Scientist: The target is a type II toxin-antitoxin HicA family toxin from Bacillales: MSRIEKKFEKIIRSPDNTDWRELETLIKYYGCQVKEGRSHKIVFHKIRNRPLTISVHGGKVKTVYVKEIIKLIEEIREEDNYD

The starting nanobody, numbered sequentially, is: QVQLVESGGGLVQAGDSLRLSCAASGRTLIFIIMGWFRQAPGKERERVASIGLLGDNIDYADSVKGRFTISRDNAKRTLYLQMNTLKPEDTAVYYCAAKGPSGKTYWGQGTQVTVSS

Predicted starting complex, target first:
Amino acid sequence: MSRIEKKFEKIIRSPDNTDWRELETLIKYYGCQVKEGRSHKIVFHKIRNRPLTISVHGGKVKTVYVKEIIKLIEEIREEDNYD
Amino acid sequence: QVQLVESGGGLVQAGDSLRLSCAASGRTLIFIIMGWFRQAPGKERERVASIGLLGDNIDYADSVKGRFTISRDNAKRTLYLQMNTLKPEDTAVYYCAAKGPSGKTYWGQGTQVTVSS
């Protein structure tokens, strides 16, 4: 299994306890840009007109935001060719 | 490594229903998107429906909206297509497809669906 597949599996297996640094590594692999705020992360990808705001507390990300990130990744991959 | 196997196709009459299944096996079983495609003789392969990893982000071709329902069961590694109110125009080989985290696409062998009038 590739490194990105392992990170994805870890996040999916335990989404309610996701570390922001793990999630950040995943989204940067998919071409997202991240801007830092005090308690929020601003996630942008060119496929969307508006950024996604992620609350981070104690380095952890709640499941609702993990799911929003997974939806963004789905949209990114939906735009890919089927070869 | 990764194998997709379709089942549930067959010969039915217009107005009937069929349920297609696609079982996934292999080492890597995270599929960001899964979908059904179909190809009739002499035509290009077309997307019928797609569904995201979380079971949402669902899209249908206009020709099947309201008649077909896509779903997936990640615990069983299985994709489904419930096809209701079948028409002769739905006659095609139906293919299961899946995209992994890297964007690689995996295809099944296809299952024939034939709808007679």

Where do they meet?

Colleague: Mainly on the target's helices. Binder CDR1 and CDR2 cover the target's hydrophobic Phe8, Ile12, Ile70 and Ile73, beside Glu74 and Glu78. CDR3 reaches the target's Arg77 and, with the framework, its Tyr82. All structures and effects here are a model's predictions, not measurements.

Scientist: Taking the start as the template, what does Leu54Tyr/Gly103Leu do?

Colleague: It is expected to hurt badly, leaving no reliable pose. In CDR2, Leu54 rests on the target's Lys67 and Ile70, while CDR3's Gly103 grazes its Arg77. Either larger side chain might crowd the interface.

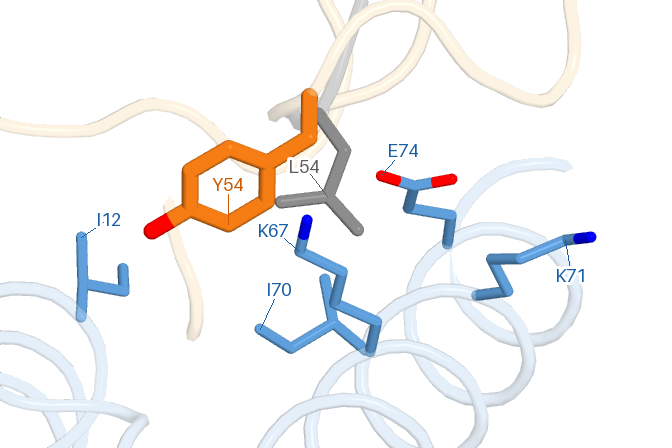
Leu54Tyr overlaid on the template's pose near target Lys67, Ile70 and Glu74, with the old side chain gray, the new orange and target residues blue. In every panel, a dashed line is a polar contact in that particular model; some don't hold up in repeat predictions, and the text doesn't count them.

Scientist: And Phe31Leu/Pro101Leu?

Colleague: Predicted binding is improved, making this the template. CDR3's Leu101 keeps proline's backbone hydrogen bonds to target Tyr30 and Arg77, and trades Glu5 for Glu9 and Ile12, perhaps covering the hydrophobic patch better. CDR1 position 31 has no steady contact either way, but could act indirectly.

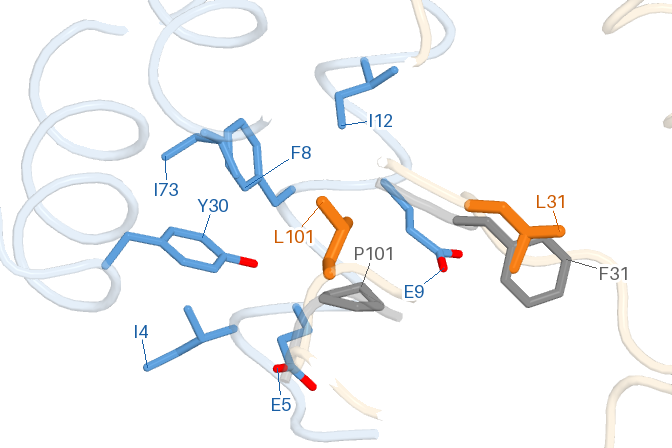
Phe31Leu/Pro101Leu with target Phe8, Glu9 and Ile12.

Scientist: What about Arg27Leu/Lys99Leu/Leu101Gln?

Colleague: It is predicted to bind far more weakly, with no dependable pose. CDR1's Arg27 hardly meets the target. The likelier costs are losing Lys99's hydrogen bond from CDR3 to the target's Asn81 backbone, and putting polar glutamine by its Phe8.

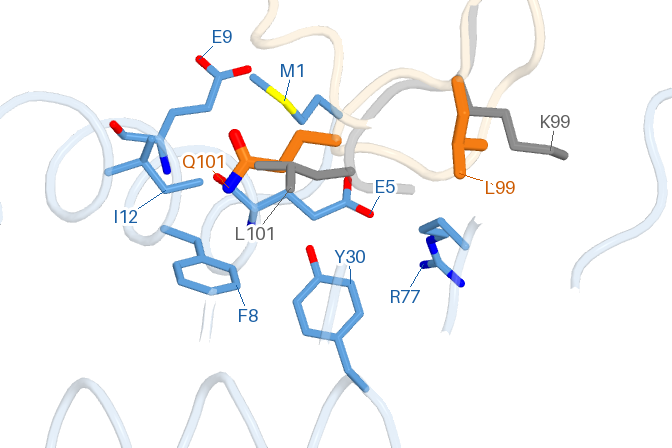
Lys99Leu/Leu101Gln overlaid on the template's pose near target Phe8, Ile12 and Arg77.

Scientist: How does Ile33Val/Asn57Arg/Gly100Thr fare?

Colleague: It is expected to help, and all three carry forward. CDR1's Val33 keeps isoleucine's contacts with target Glu74 and Glu78, and CDR3's Thr100 only brushes Arg77, as glycine does. CDR2 position 57 swaps a hydrogen bond to target Glu74 for packing on Glu75, while binder Asp56 gains a salt bridge to target Lys71. Better charge pairing may contribute.

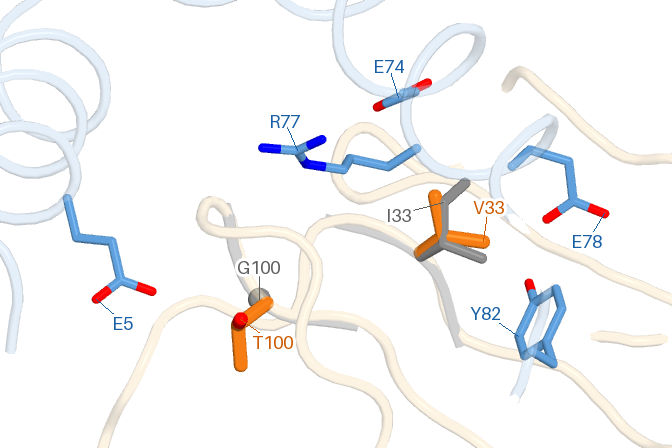
Ile33Val/Gly100Thr with target Glu74, Arg77 and Glu78.

Scientist: Next, Thr28Asn/Val33Tyr/Leu101Pro?

Colleague: Predicted binding is sharply reduced. CDR1's Asn28 makes only glancing contacts, and Pro101 keeps the backbone bonds. Tyr33 leaves target Glu74 for Tyr82, and binder Ala97 and Lys99 lose their holds on target Tyr82 and Asn81. The ring may displace that loop.

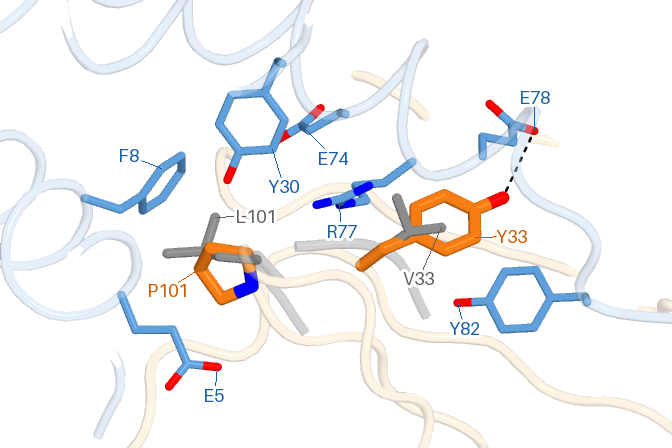
Val33Tyr/Leu101Pro with target Phe8, Glu78 and Tyr82.

Scientist: What happens with Ser50Arg/Thr100Phe?

Colleague: The pair is predicted to weaken binding greatly. In CDR2, Arg50 turns serine's hydrogen bond to target Glu78 into a salt bridge, but binder Leu54 loses its backbone bond to target Glu74. Phe100 finds no steady partner. Added bulk may outweigh the charge match.

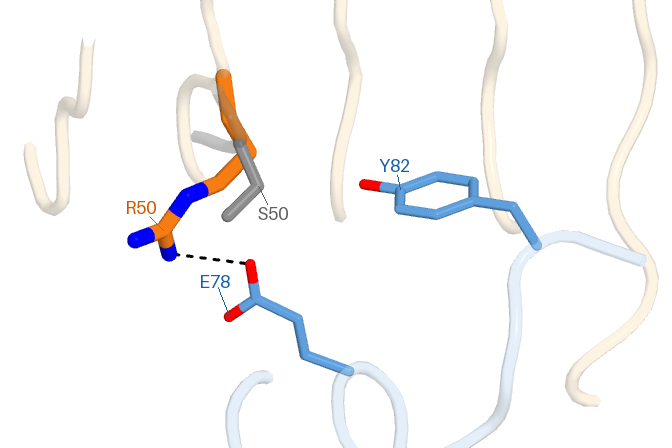
Ser50Arg with target Glu78 and Tyr82.

Scientist: And Val33Tyr/Arg57Gln/Leu101Val?

Colleague: It is expected to hurt severely, and no pose is trustworthy. Tyrosine may again be too large at 33, though glutamine also removes the positive charge by target Glu75, and valine shortens the reach toward its Phe8.

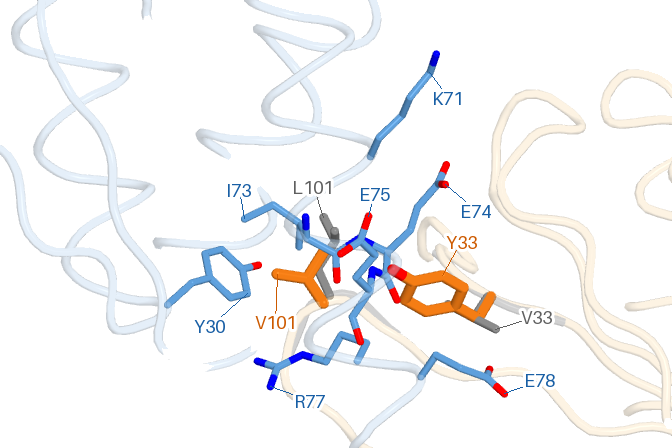
Val33Tyr/Leu101Val overlaid on the template's pose near target Tyr30, Glu74 and Glu78.

Scientist: What of Gly52Ser/Lys99Leu?

Colleague: Predicted binding is greatly reduced, without a credible pose. Leucine cannot supply Lys99's charge near target Asp80 or its bond to Asn81. However, CDR2's Gly52 skims target Glu74, where even serine might not fit.

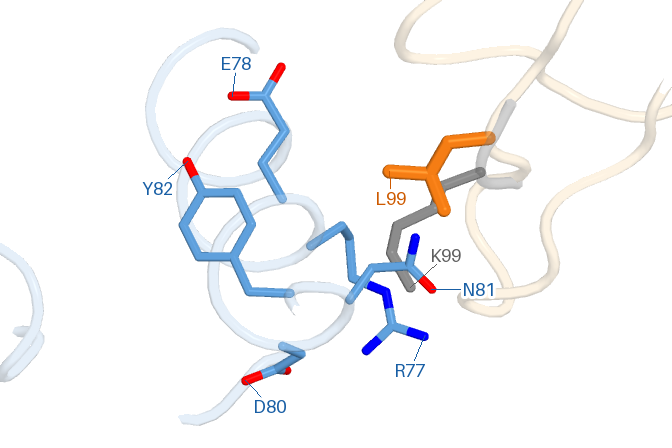
Lys99Leu with target Asp80, Asn81 and Tyr82.

Scientist: How about Arg27Thr/Ile30Asn/Asp56Lys?

Colleague: This design is predicted to bind more weakly. Thr27 loses only a faint touch, but CDR1's Asn30 gives up packing on target Glu9 and Ile12. CDR2's Lys56 loses the salt bridge to target Lys71, which it would tend to repel.

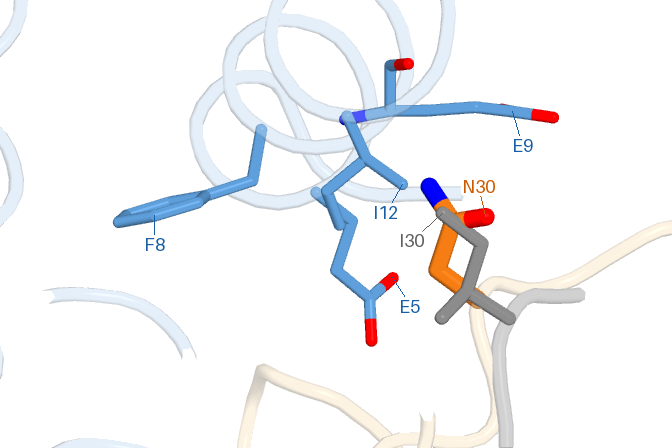
Ile30Asn with target Glu5, Glu9 and Ile12.

Scientist: And Ser50His/Ala97Tyr/Gly103Tyr?

Colleague: It is expected to hurt considerably. His50 loses the hydrogen bond to target Glu78, and CDR3's Tyr97 loses alanine's packing on Tyr82. Tyr103 gains contact with target Arg77, apparently too little to compensate.

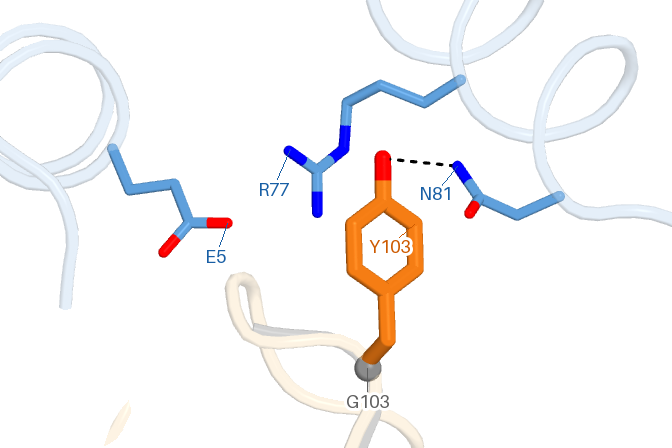
Gly103Tyr near target Arg77 and Asn81, with the old binder overlaid on the new pose.

Scientist: What does Ile32Arg/Leu54Asn do?

Colleague: It is predicted to weaken binding drastically, leaving the pose uncertain. CDR1's Ile32 lies against target Ile73, Glu74 and Arg77, and Leu54 against Ile70. Polar replacements probably sacrifice hydrophobic packing, and target Arg77 could repel another arginine.

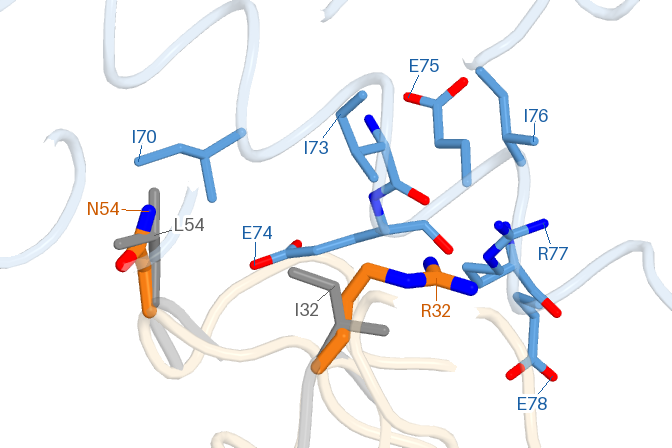
Ile32Arg/Leu54Asn overlaid on the template's pose near target Ile70, Ile73 and Arg77.

Scientist: Then Ser50Phe/Leu53Pro?

Colleague: Predicted binding is much reduced, with no convincing pose. Phenylalanine lacks serine's hydroxyl for target Glu78. CDR2's Leu53 touches target Ile12 and bonds to Glu74 through its backbone, and proline has no amide hydrogen to donate.

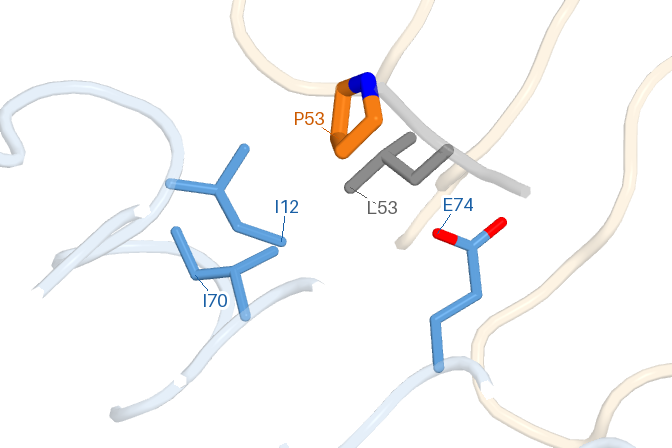
Leu53Pro with target Ile12, Ile70 and Glu74.

Scientist: What about Arg57Ile/Leu101Asn?

Colleague: It is expected to hurt a great deal, and yields no reliable pose. Both mutations plausibly mismatch their surroundings, with a hydrocarbon facing target Glu75 and a polar amide facing its Phe8.

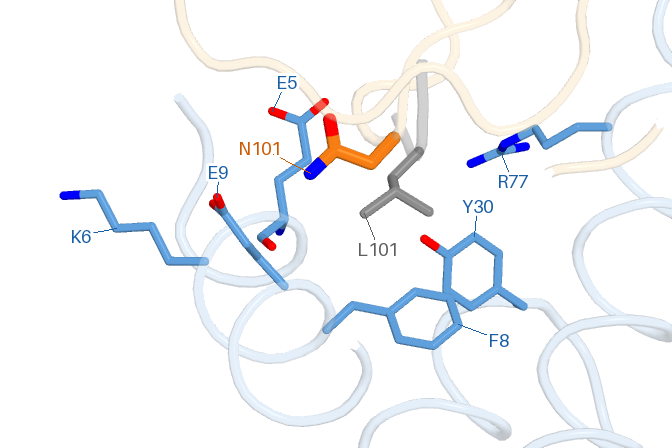
Leu101Asn overlaid on the template's pose near target Phe8, Tyr30 and Arg77.

Scientist: And Asp56Glu/Leu101Pro?

Colleague: This is predicted to bind more tightly and becomes the template. The longer Glu56 keeps the salt bridge to target Lys71 and adds packing, without aspartate's close approach to Glu74. Pro101 touches target Glu5 and Phe8, while binder Ile30, Ile32 and Leu53 regain Phe8. Neither mutation is isolated, but proline's return suggests it is not the main problem in Thr28Asn/Val33Tyr/Leu101Pro.

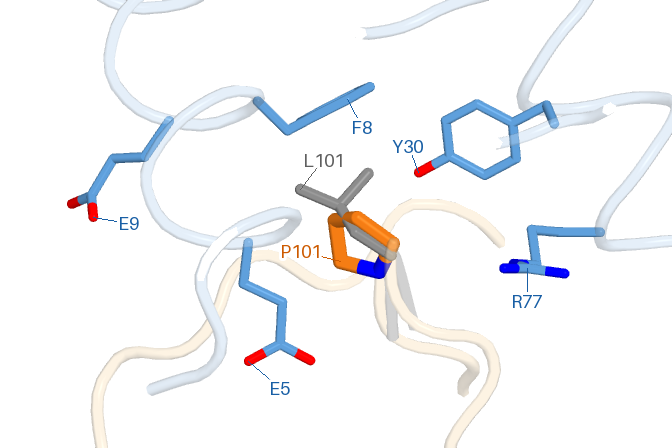
Leu101Pro with target Glu5, Phe8 and Tyr30.

Scientist: How does Pro101Met/Thr105Val fare?

Colleague: Predicted binding is markedly reduced. Met101 reaches further, to target Ile4 and Tyr29, and CDR3's Val105 keeps threonine's contact with Tyr82. Yet binder Arg57, Lys99 and Thr100 lose their bonds to target Glu75, Asn81 and Glu5, respectively. The extra packing may come at their expense.

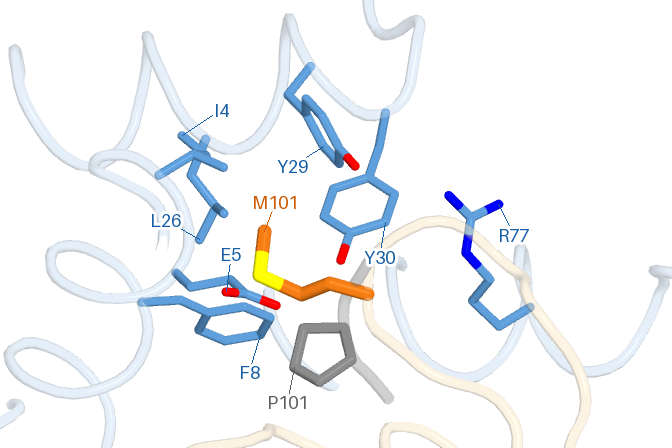
Pro101Met with target Ile4, Phe8 and Tyr29.

Scientist: And Ile32Lys/Gly103Glu?

Colleague: It is expected to hurt heavily, with no dependable pose. Lysine would bring charge to the target's Phe8 and Ile73, echoing arginine at this position, while glutamate may need more room than glycine occupies.

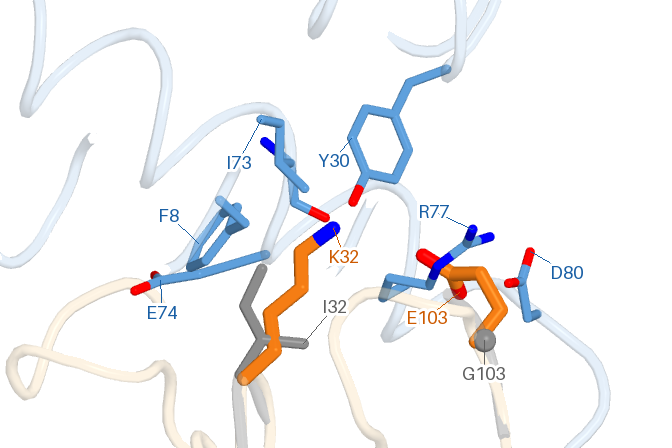
Ile32Lys/Gly103Glu overlaid on the template's pose near target Phe8, Ile73 and Arg77.

Scientist: Which design is best overall?

Colleague: The one carrying Phe31Leu/Ile33Val/Asp56Glu/Asn57Arg/Gly100Thr, with the original Pro101. It is predicted to bind far more tightly than the start, with a confidently modelled interface: QVQLVESGGGLVQAGDSLRLSCAASGRTLILIVMGWFRQAPGKERERVASIGLLGERIDYADSVKGRFTISRDNAKRTLYLQMNTLKPEDTAVYYCAAKTPSGKTYWGQGTQVTVSS

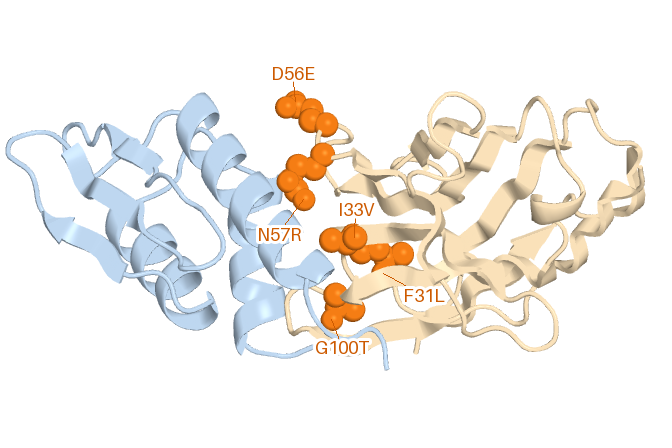
The final complex, with the target pale blue, the binder pale orange and side chains differing from the start as orange spheres.

Scientist: So what does this target want?

Colleague: The predictions favor hydrophobic binder residues at 30, 32, 53 and 54 over the target's Phe8, Ile12, Ile70 and Ile73, with backbone bonds from 53 and 54 to its Glu74. Proline or leucine suits 101, beside target Phe8. Around that core they favor matched polar partners: binder Glu56 with target Lys71, Arg57 with Glu75, Ser50 with Glu78, and Lys99 with the Asn81 backbone. Binder Phe37, Ala97 and Trp107 cradle target Tyr82.

Since the mutations come in groups, individual blame is inferred. Still, the predictions argue against polar side chains on the hydrophobic patch, proline at 53, and added bulk at 33, 50, 97 or 103, even when it makes new contacts.